# Design review of a nanobody against FliW

The starting design was a 121-residue nanobody that met the flagellar assembly factor FliW through all three CDR loops, chiefly CDR2. All structures and outcomes described here were computed predictions, not experimental measurements.

Target sequence: MKIKNSQFGEIEFDDEMILSFPNGIIGFEELKKFIIVEDEECKPFRWLFSIDEPEIGFAVLEPTFVIENYYQRIGFDPQIFALFTIVTLNRDILKISVNLKAPIVIDKLKKLGKQIILDDPELEVTHQLFT

Starting nanobody: QVQLQESGGGVVGPGGSLRLACAFSGRGPNILLYAWFRQTPGEERDFVAAILSAFGAVSYGDFVEGRFTITRDNAKNTVNLQMNFLKPEDTADYYCAAGPKFSRGSEFDYWGQGTQVTVSS

Predicted complex (target, then binder):
């Protein structure tokens, strides 16, 4: 199966890569199917692209780069779930932020994804990645 | 596991240019940043420039004043520092660094051995 976007051109994937988001992502609730794309030049950052609208994608980063015990802190088993934070990009490193309050949660075996909103007051929507 | 090697240092007159390269191997999954620092004997390391592992995001120390440019060359697996309009006060040992945190104070996990830049008046 293939999608095409202006950033990566043609992206080939199989059914095993498809993540179903029954409620979409905040602001994009109609987008139900995504893939995670890793470009060697963008590691450790990854891209979460919509299959339905391939020009729509999100830069994501595993939250353990910011908070080492993030899985334990929000109560998810890393053997079952993969967690990602949405990255807000900027050309200035000091203005790059990650959304620690509303992570992406993926059930690895079921291939189900959702975005949740946490009630921890220390987890910020706009957490500066670099200080 | 990540090894860094600087090159390109040397002696140049005021107003001259040099291009430093930092070759790295074994890029770990935990590297977010590559940076250049400089140090003169008896002083603390000064932050020169940083580039994110991806997306081309950069930051520069205030003393750079648009004279230096950090770039990444994926084909050569290097991070480069183009230094223009060099001044005698730019004389220092220049170090490349890599790690998961951005810090203006030396909190990087991996460091090179350094390369000397001398701007003689």
């Amino acid at each position: 199966m293939k999608i095409k976007n202006s950033q990566f051109g043609e992206i080939e994937f199989d059914d095993e890569m498809i993540l179903s988001f029954p409620n979409g992502i905040i602001g994009f609730e109609e987008l139900k199917k995504f893939i995670i794309v890793e470009d060697e030049e963008c590691k450790p950052f990854r891209w979460l692209f919509s299959i339905d609208e391939p020009e729509i994608g999100f830069a994501v980063l595993e939250p353990t780069f910011v908070i080492e015990n993030y899985y334990q802190r929000i109560g998810f088993d890393p053997q079952i779930f993969a967690l990602f934070t949405i990255v807000t990009l900027n050309r200035d490193i000091l203005k790059i932020s990650v959304n620690l309050k509303a992570p992406i949660v993926i059930d690895k075996l079921k291939k189900l994804g959702k975005q949740i909103i946490l009630d921890d007051p220390e987890l910020e929507v706009t957490h500066q990645l670099f200080t | 596991q990540v090894q860094l090697q600087e090159s390109g240092g040397g002696v140049v007159g005021p107003g001259g240019s040099l291009r430093l390269a930092c070759a790295f191997s074994g890029r770990g999954p935990n590297i977010l940043l590559y940076a250049w620092f400089r140090q003169t004997p008896g002083e603390e390391r000064d932050f020169v420039a940083a580039i994110l592992s991806a997306f081309g995001a950069v930051s520069y120390g205030d003393f750079v004043e648009g004279r230096f440019t950090i770039t990444r060359d994926n084909a050569k697996n290097t991070v480069n520092l183009q230094m223009n309009f060099l001044k005698p006060e730019d004389t220092a040992d220049y170090y490349c660094a890599a790690g998961p945190k951005f810090s203006r104070g030396s909190e990087f996990d991996y460091w090179g051995q350094g390369t000397q830049v001398t701007v003689s008046s």

Numbering is sequential along each chain and follows no antibody scheme.

In CDR2, Phe55 lay against target Phe45, Trp47 and Leu89, and Val58 made backbone hydrogen bonds with target Arg91 and Ile93. Binder Leu33 and Leu52 covered target Ile93 and Phe130, while binder Leu32 met a ring-rich target patch of Pro44, Phe45, Phe65 and Phe130. From CDR3, Phe102 reached target Leu94, Phe130 and the terminal Thr131.

## Candidate 1

N30L/L32I/S59P/F102L gave a large predicted loss against the starting baseline. The complex could not be modelled reliably. Proline may have distorted the strand beside binder Val58, but every edit altered a contact residue, so none could be singled out.

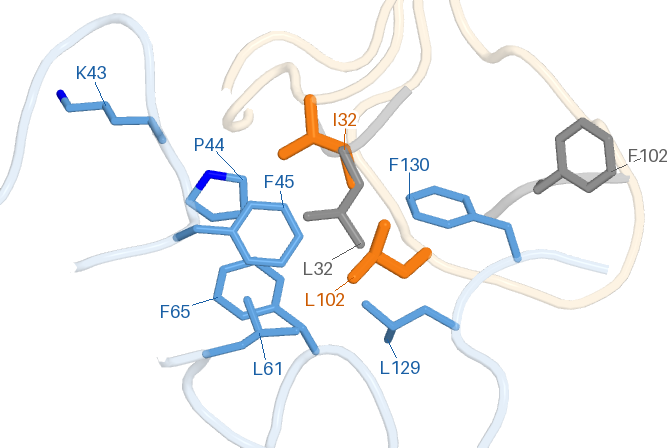
L32I and F102L near target Phe45, Phe65 and Phe130, with old side chains gray, new ones orange and target residues blue. Dashes in these pictures mark polar contacts in a single prediction; the text follows the consensus of the predictions, so the two can differ.

## Candidate 2

R104V left the prediction essentially unchanged. Valine sat more closely against target Leu94, and binder Phe102 gained hydrophobic contacts, but CDR1 lost some of its own. These changes may have cancelled, and the edit was not kept.

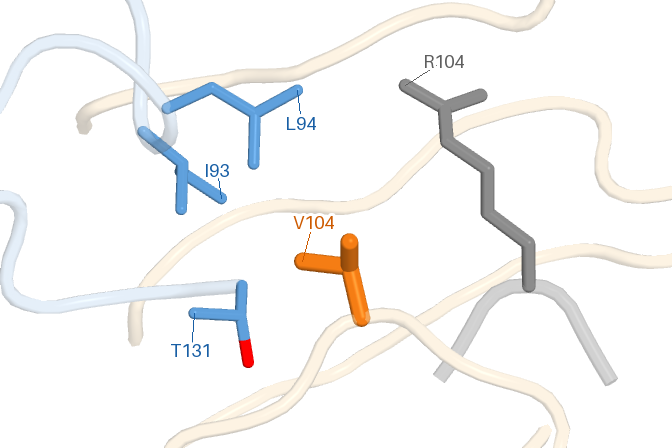
R104V near target Ile93, Leu94 and Thr131, with the old binder overlaid on the new pose.

## Candidate 3

S59Y brought neither a predicted gain nor a loss. Tyrosine kept serine's contact with target Ile93 and extended to Leu94, but the extra coverage had no apparent value, and the baseline stood.

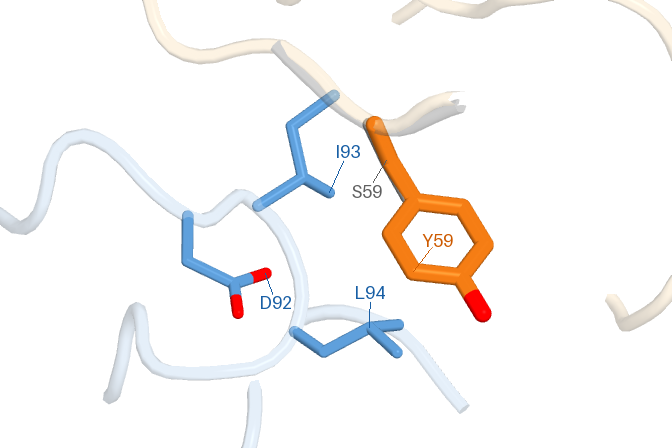
S59Y beside target Asp92, Ile93 and Leu94.

## Candidate 4

With S53A/F55P/A57I/S59Q came a large predicted loss, and no dependable placement. Alanine removed the hydroxyl of a serine that had bonded to the target Lys43 backbone, and proline replaced the ring facing target Phe45 and Trp47. Either could have undermined CDR2.

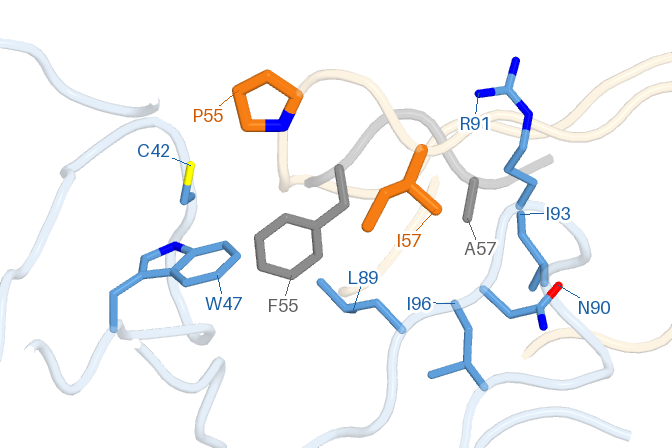
A57I and F55P near target Trp47, Leu89, Arg91 and Ile93.

## Candidate 5

A54S/F55L/V58T/G105L produced a predicted gain and became the baseline. Binder Leu55 retained target Phe45 and Leu89 while exchanging Trp47 for Ile96, and binder Ser54 and Thr58 preserved their predecessors' contacts. Binder Leu105 reached target Leu94, where glycine had made no lasting contact.

The nanobody also shifted: its Phe102 gained target Phe45, Leu61 and Phe65 as CDR1 shed contacts. Better burial of that ring plausibly helped, although no edit was isolated.

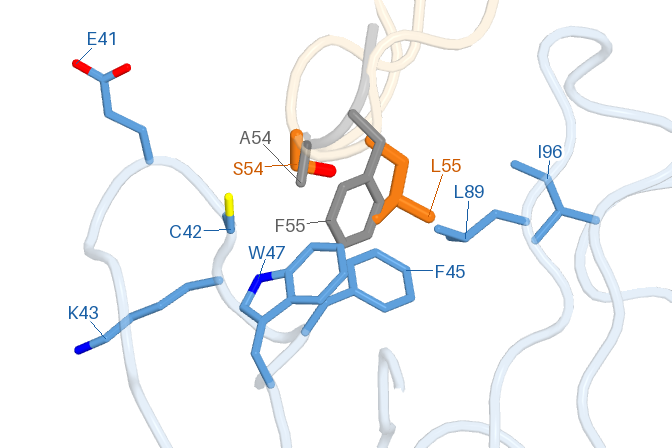
F55L and A54S near target Cys42, Phe45, Leu89 and Ile96.

## Candidate 6

L32Q/L55F/A57F/L105V was dropped after a predicted loss. Binder Phe55 regained target Trp47, and binder Lys101 formed a salt bridge with target Glu68. However, binder positions 55, 57 and 105 left target Ile96, Ile93 and Leu94, respectively, suggesting that these aliphatic contacts were worth more than their replacements.

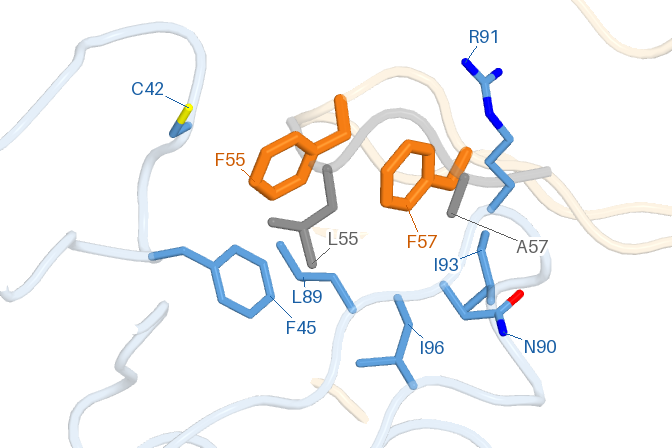
L55F and A57F among target Phe45, Leu89, Arg91 and Ile93.

## Candidate 7

F108R yielded a predicted gain and was carried forward. Phenylalanine had made no steady contact, and arginine only grazed target Phe130, so the benefit was probably indirect. Binder Ser103 gained a backbone hydrogen bond with target Thr131, and binder Leu33 recovered target Ile93, although CDR2 lost some packing.

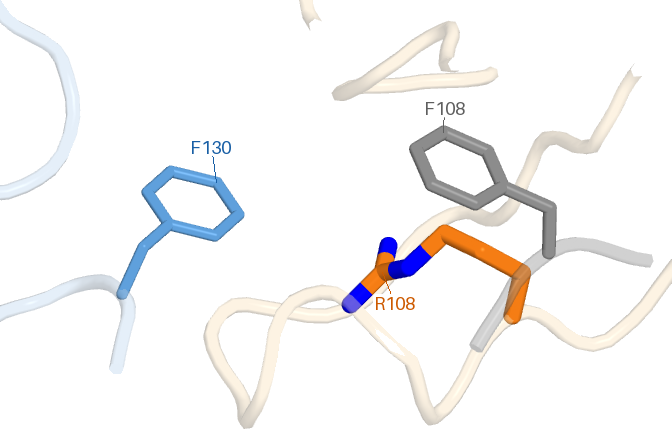
F108R near target Phe130.

## Candidate 8

A large predicted loss followed L33W/S59K/K101W/L105Q, which left the nanobody's position uncertain. Binder Leu33 and Leu105 had both rested against target Phe130. Enlarging one and making the other polar may have spoiled that fit, though the other edits could also have contributed.

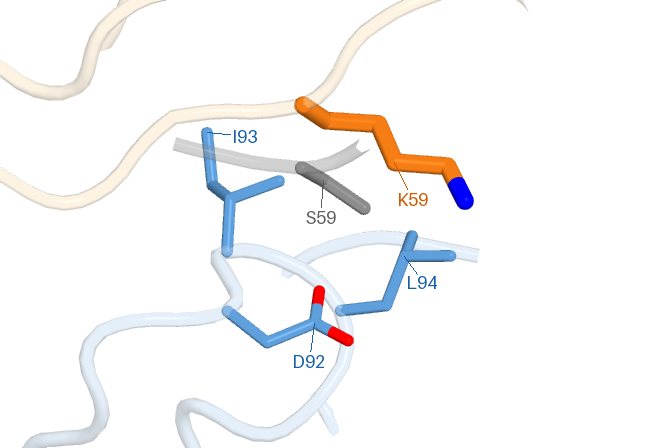
S59K beside target Asp92, Ile93 and Leu94.

## Candidate 9

S59Y, repeated on the newer baseline, registered a predicted loss. Binder Ser59 now had a hydrogen bond to target Asp92, which tyrosine traded for packing along Asp92, Ile93 and Leu94. The starting design had no such bond to lose, which may explain the earlier neutral result.

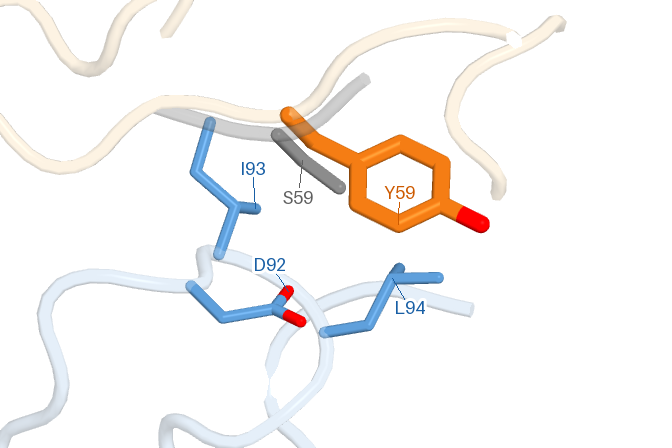
S59Y alongside target Asp92, Ile93 and Leu94.

## Candidate 10

For L33V/P100E/K101D/R104D, the outcome was a predicted loss. The shorter binder Val33 no longer reached target Ile93 or Phe130, and binder Asp104 only brushed target Thr131. The added acidic side chains may also have been unwelcome near the target's negatively charged C-terminus.

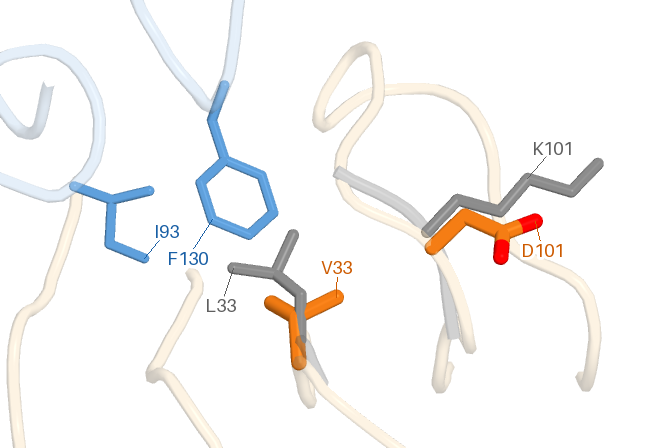
L33V and K101D near target Ile93 and Phe130.

## Candidate 11

I51M made no appreciable difference to the prediction and was not adopted. Both side chains only skimmed target Ile93, so this hydrophobic swap had little interface to act on.

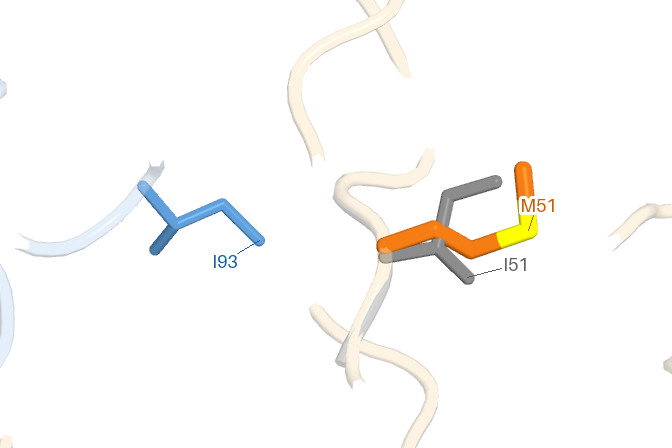
I51M near target Ile93.

## Candidate 12

F102W alone caused a large predicted loss. Binder Phe102 had nestled among target Pro44, Phe45, Leu61, Phe65, Leu129 and Phe130, whereas tryptophan kept only marginal contact with Phe130. The indole was probably too large for this hydrophobic pocket.

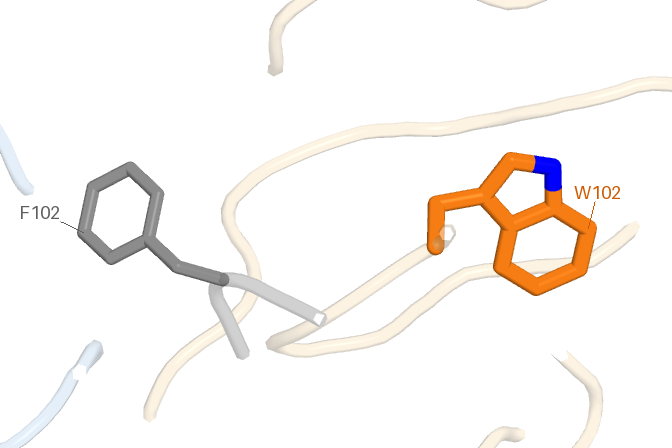
F102W with the old binder overlaid on the new pose and no target residue near enough to draw.

## Candidate 13

G28T/I31V/S106T/R108M resulted in a predicted loss. Of the replaced binder residues, only Arg108 had even lightly met the target. The backbone bond between binder Ser103 and target Thr131, which had arrived with that arginine, disappeared, consistent with Arg108 supporting the shape of CDR3.

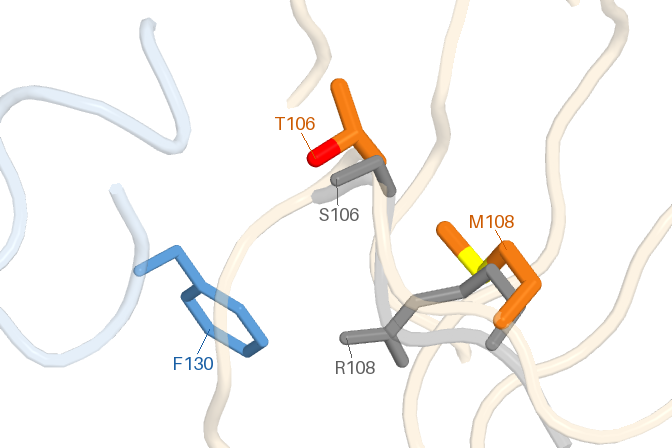
R108M and S106T near target Phe130.

## Candidate 14

S54I/S59G/F102G/S103F came out as a predicted loss. Binder Phe103 took over the pocket vacated at position 102, suggesting a strong preference for a phenyl ring there. Even so, hydrogen bonds to target Leu129 and Asp92 were lost, as was the contact between binder Leu105 and target Leu94, which may explain the shortfall.

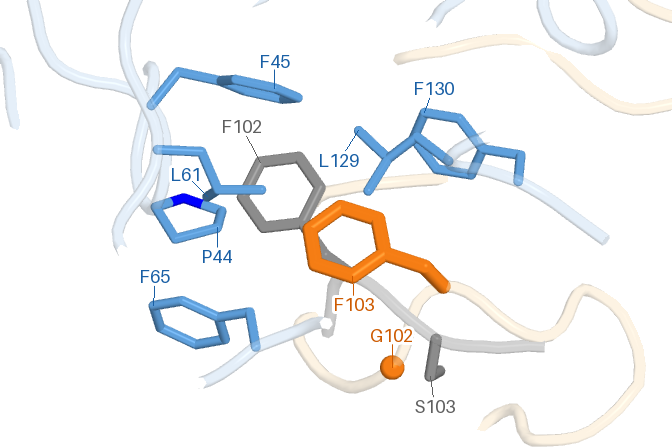
S103F and F102G near target Phe45, Leu61, Phe65 and Phe130, with the old binder overlaid on the new pose.

## Candidate 15

S103G delivered a predicted gain and joined the baseline. Glycine kept serine's backbone bonds with target Leu129 and Thr131, and binder Leu32 gained contact with target Phe130. The contacts explained little; glycine may have eased backbone strain beside binder Phe102.

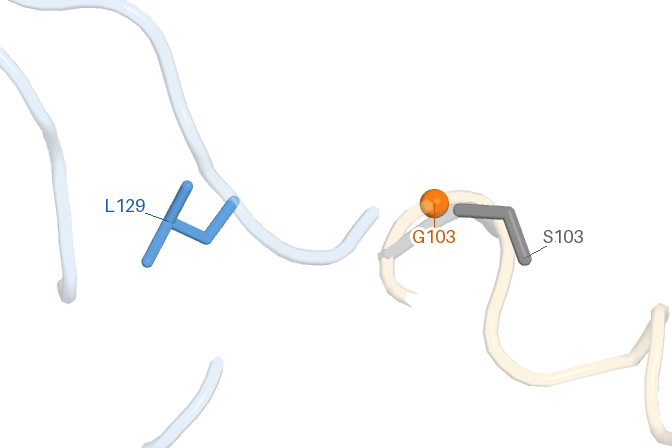
S103G beside target Leu129.

## Candidate 16

L32Y/L33Y/L52I/R104Y led to a large predicted loss. Binder position 32 moved from target Phe130 to Lys43 and Pro44, binder Tyr33 lacked leucine's contact with target Ile93, and binder Leu55 swapped target Trp47 for Leu89. The CDR1 tyrosines may have been too bulky for the space the leucines had filled.

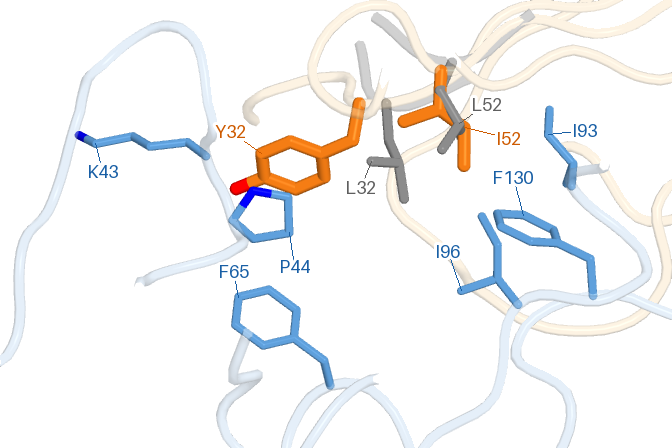
L52I and L32Y near target Lys43, Pro44, Ile93 and Phe130.

## Candidate 17

The prediction for L33M/S54V/A57Q/S59L was a large loss. Binder Gln57 added a hydrogen bond to the target Asn90 backbone, but binder Leu59 could not keep serine's bond to target Asp92. Binder Thr58 also lost its backbone pairing with target Arg91 and Ile93, perhaps the heaviest cost.

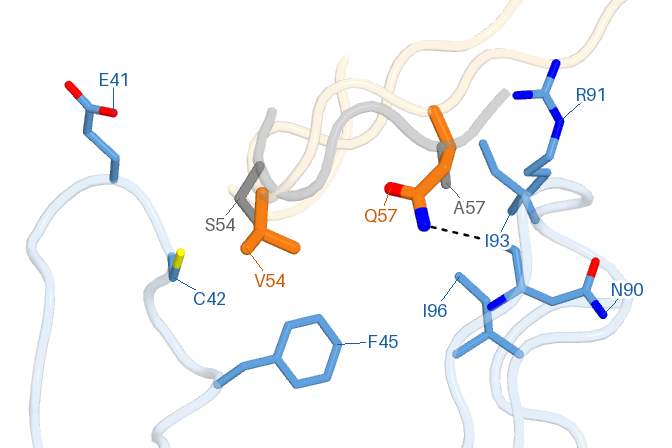
A57Q and S54V near target Cys42, Phe45, Asn90 and Arg91.

## Candidate 18

S53G/A57Y/T58L/F102Y showed a large predicted loss, with no trustworthy model of the complex. Binder Tyr102 would have brought a hydroxyl into a nonpolar pocket, but the CDR2 edits could equally have disturbed the backbone pairing.

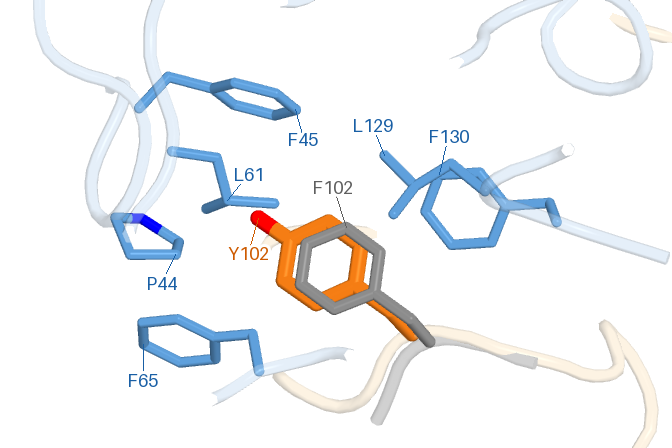
F102Y near target Phe45, Leu61, Phe65 and Phe130.

## The best design

Candidate 15 was the best overall. It carried A54S/F55L/V58T/S103G/G105L/F108R, amounting to a large predicted gain over the start, and its interface was modelled with confidence.

Final nanobody: QVQLQESGGGVVGPGGSLRLACAFSGRGPNILLYAWFRQTPGEERDFVAAILSSLGATSYGDFVEGRFTITRDNAKNTVNLQMNFLKPEDTADYYCAAGPKFGRLSERDYWGQGTQVTVSS

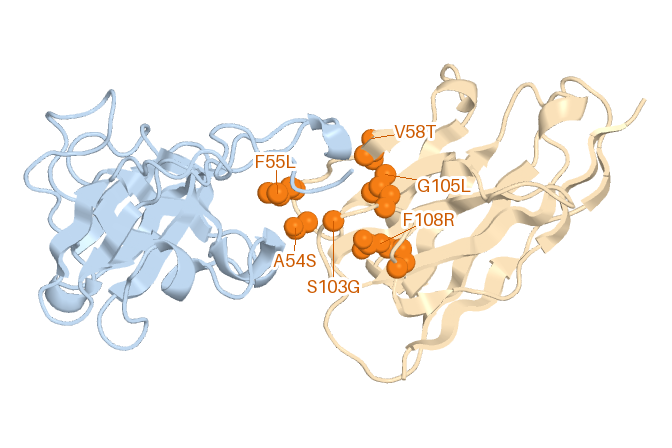
The final complex, with the target pale blue, the binder pale orange and side chains that differ from the start as orange spheres.

## What FliW wants from a binder

The predictions favored phenylalanine at binder position 102, filling the target pocket of Pro44, Phe45, Leu61, Phe65, Leu129 and Phe130. Around it in CDR3, they favored Gly103, bonding through its backbone to target Leu129 and Thr131, and Arg108, probably as indirect support. Binder Leu105 covered target Leu94 and Phe130 and also bonded to the Thr131 backbone, though it was never tested alone.

CDR2 supplied the other anchor. The favored arrangement paired the binder Thr58 backbone with target Arg91 and Ile93, flanked by a small Ala57 and by Ser59, which hydrogen-bonded to target Asp92. Binder leucines completed the surface, with position 55 on target Phe45 and Trp47, and positions 32, 33 and 52 around target Phe130.

As single edits, the predictions disfavored tryptophan at binder position 102, and tyrosine at 59 once the serine's hydrogen bond had formed. On weaker evidence from combined edits, they also argued against prolines in CDR2, larger residues at 57, aromatics at 33 and an acidic CDR3. Overall, they favored preserving the pocket fit and the backbone hydrogen bonds over simply adding contacts.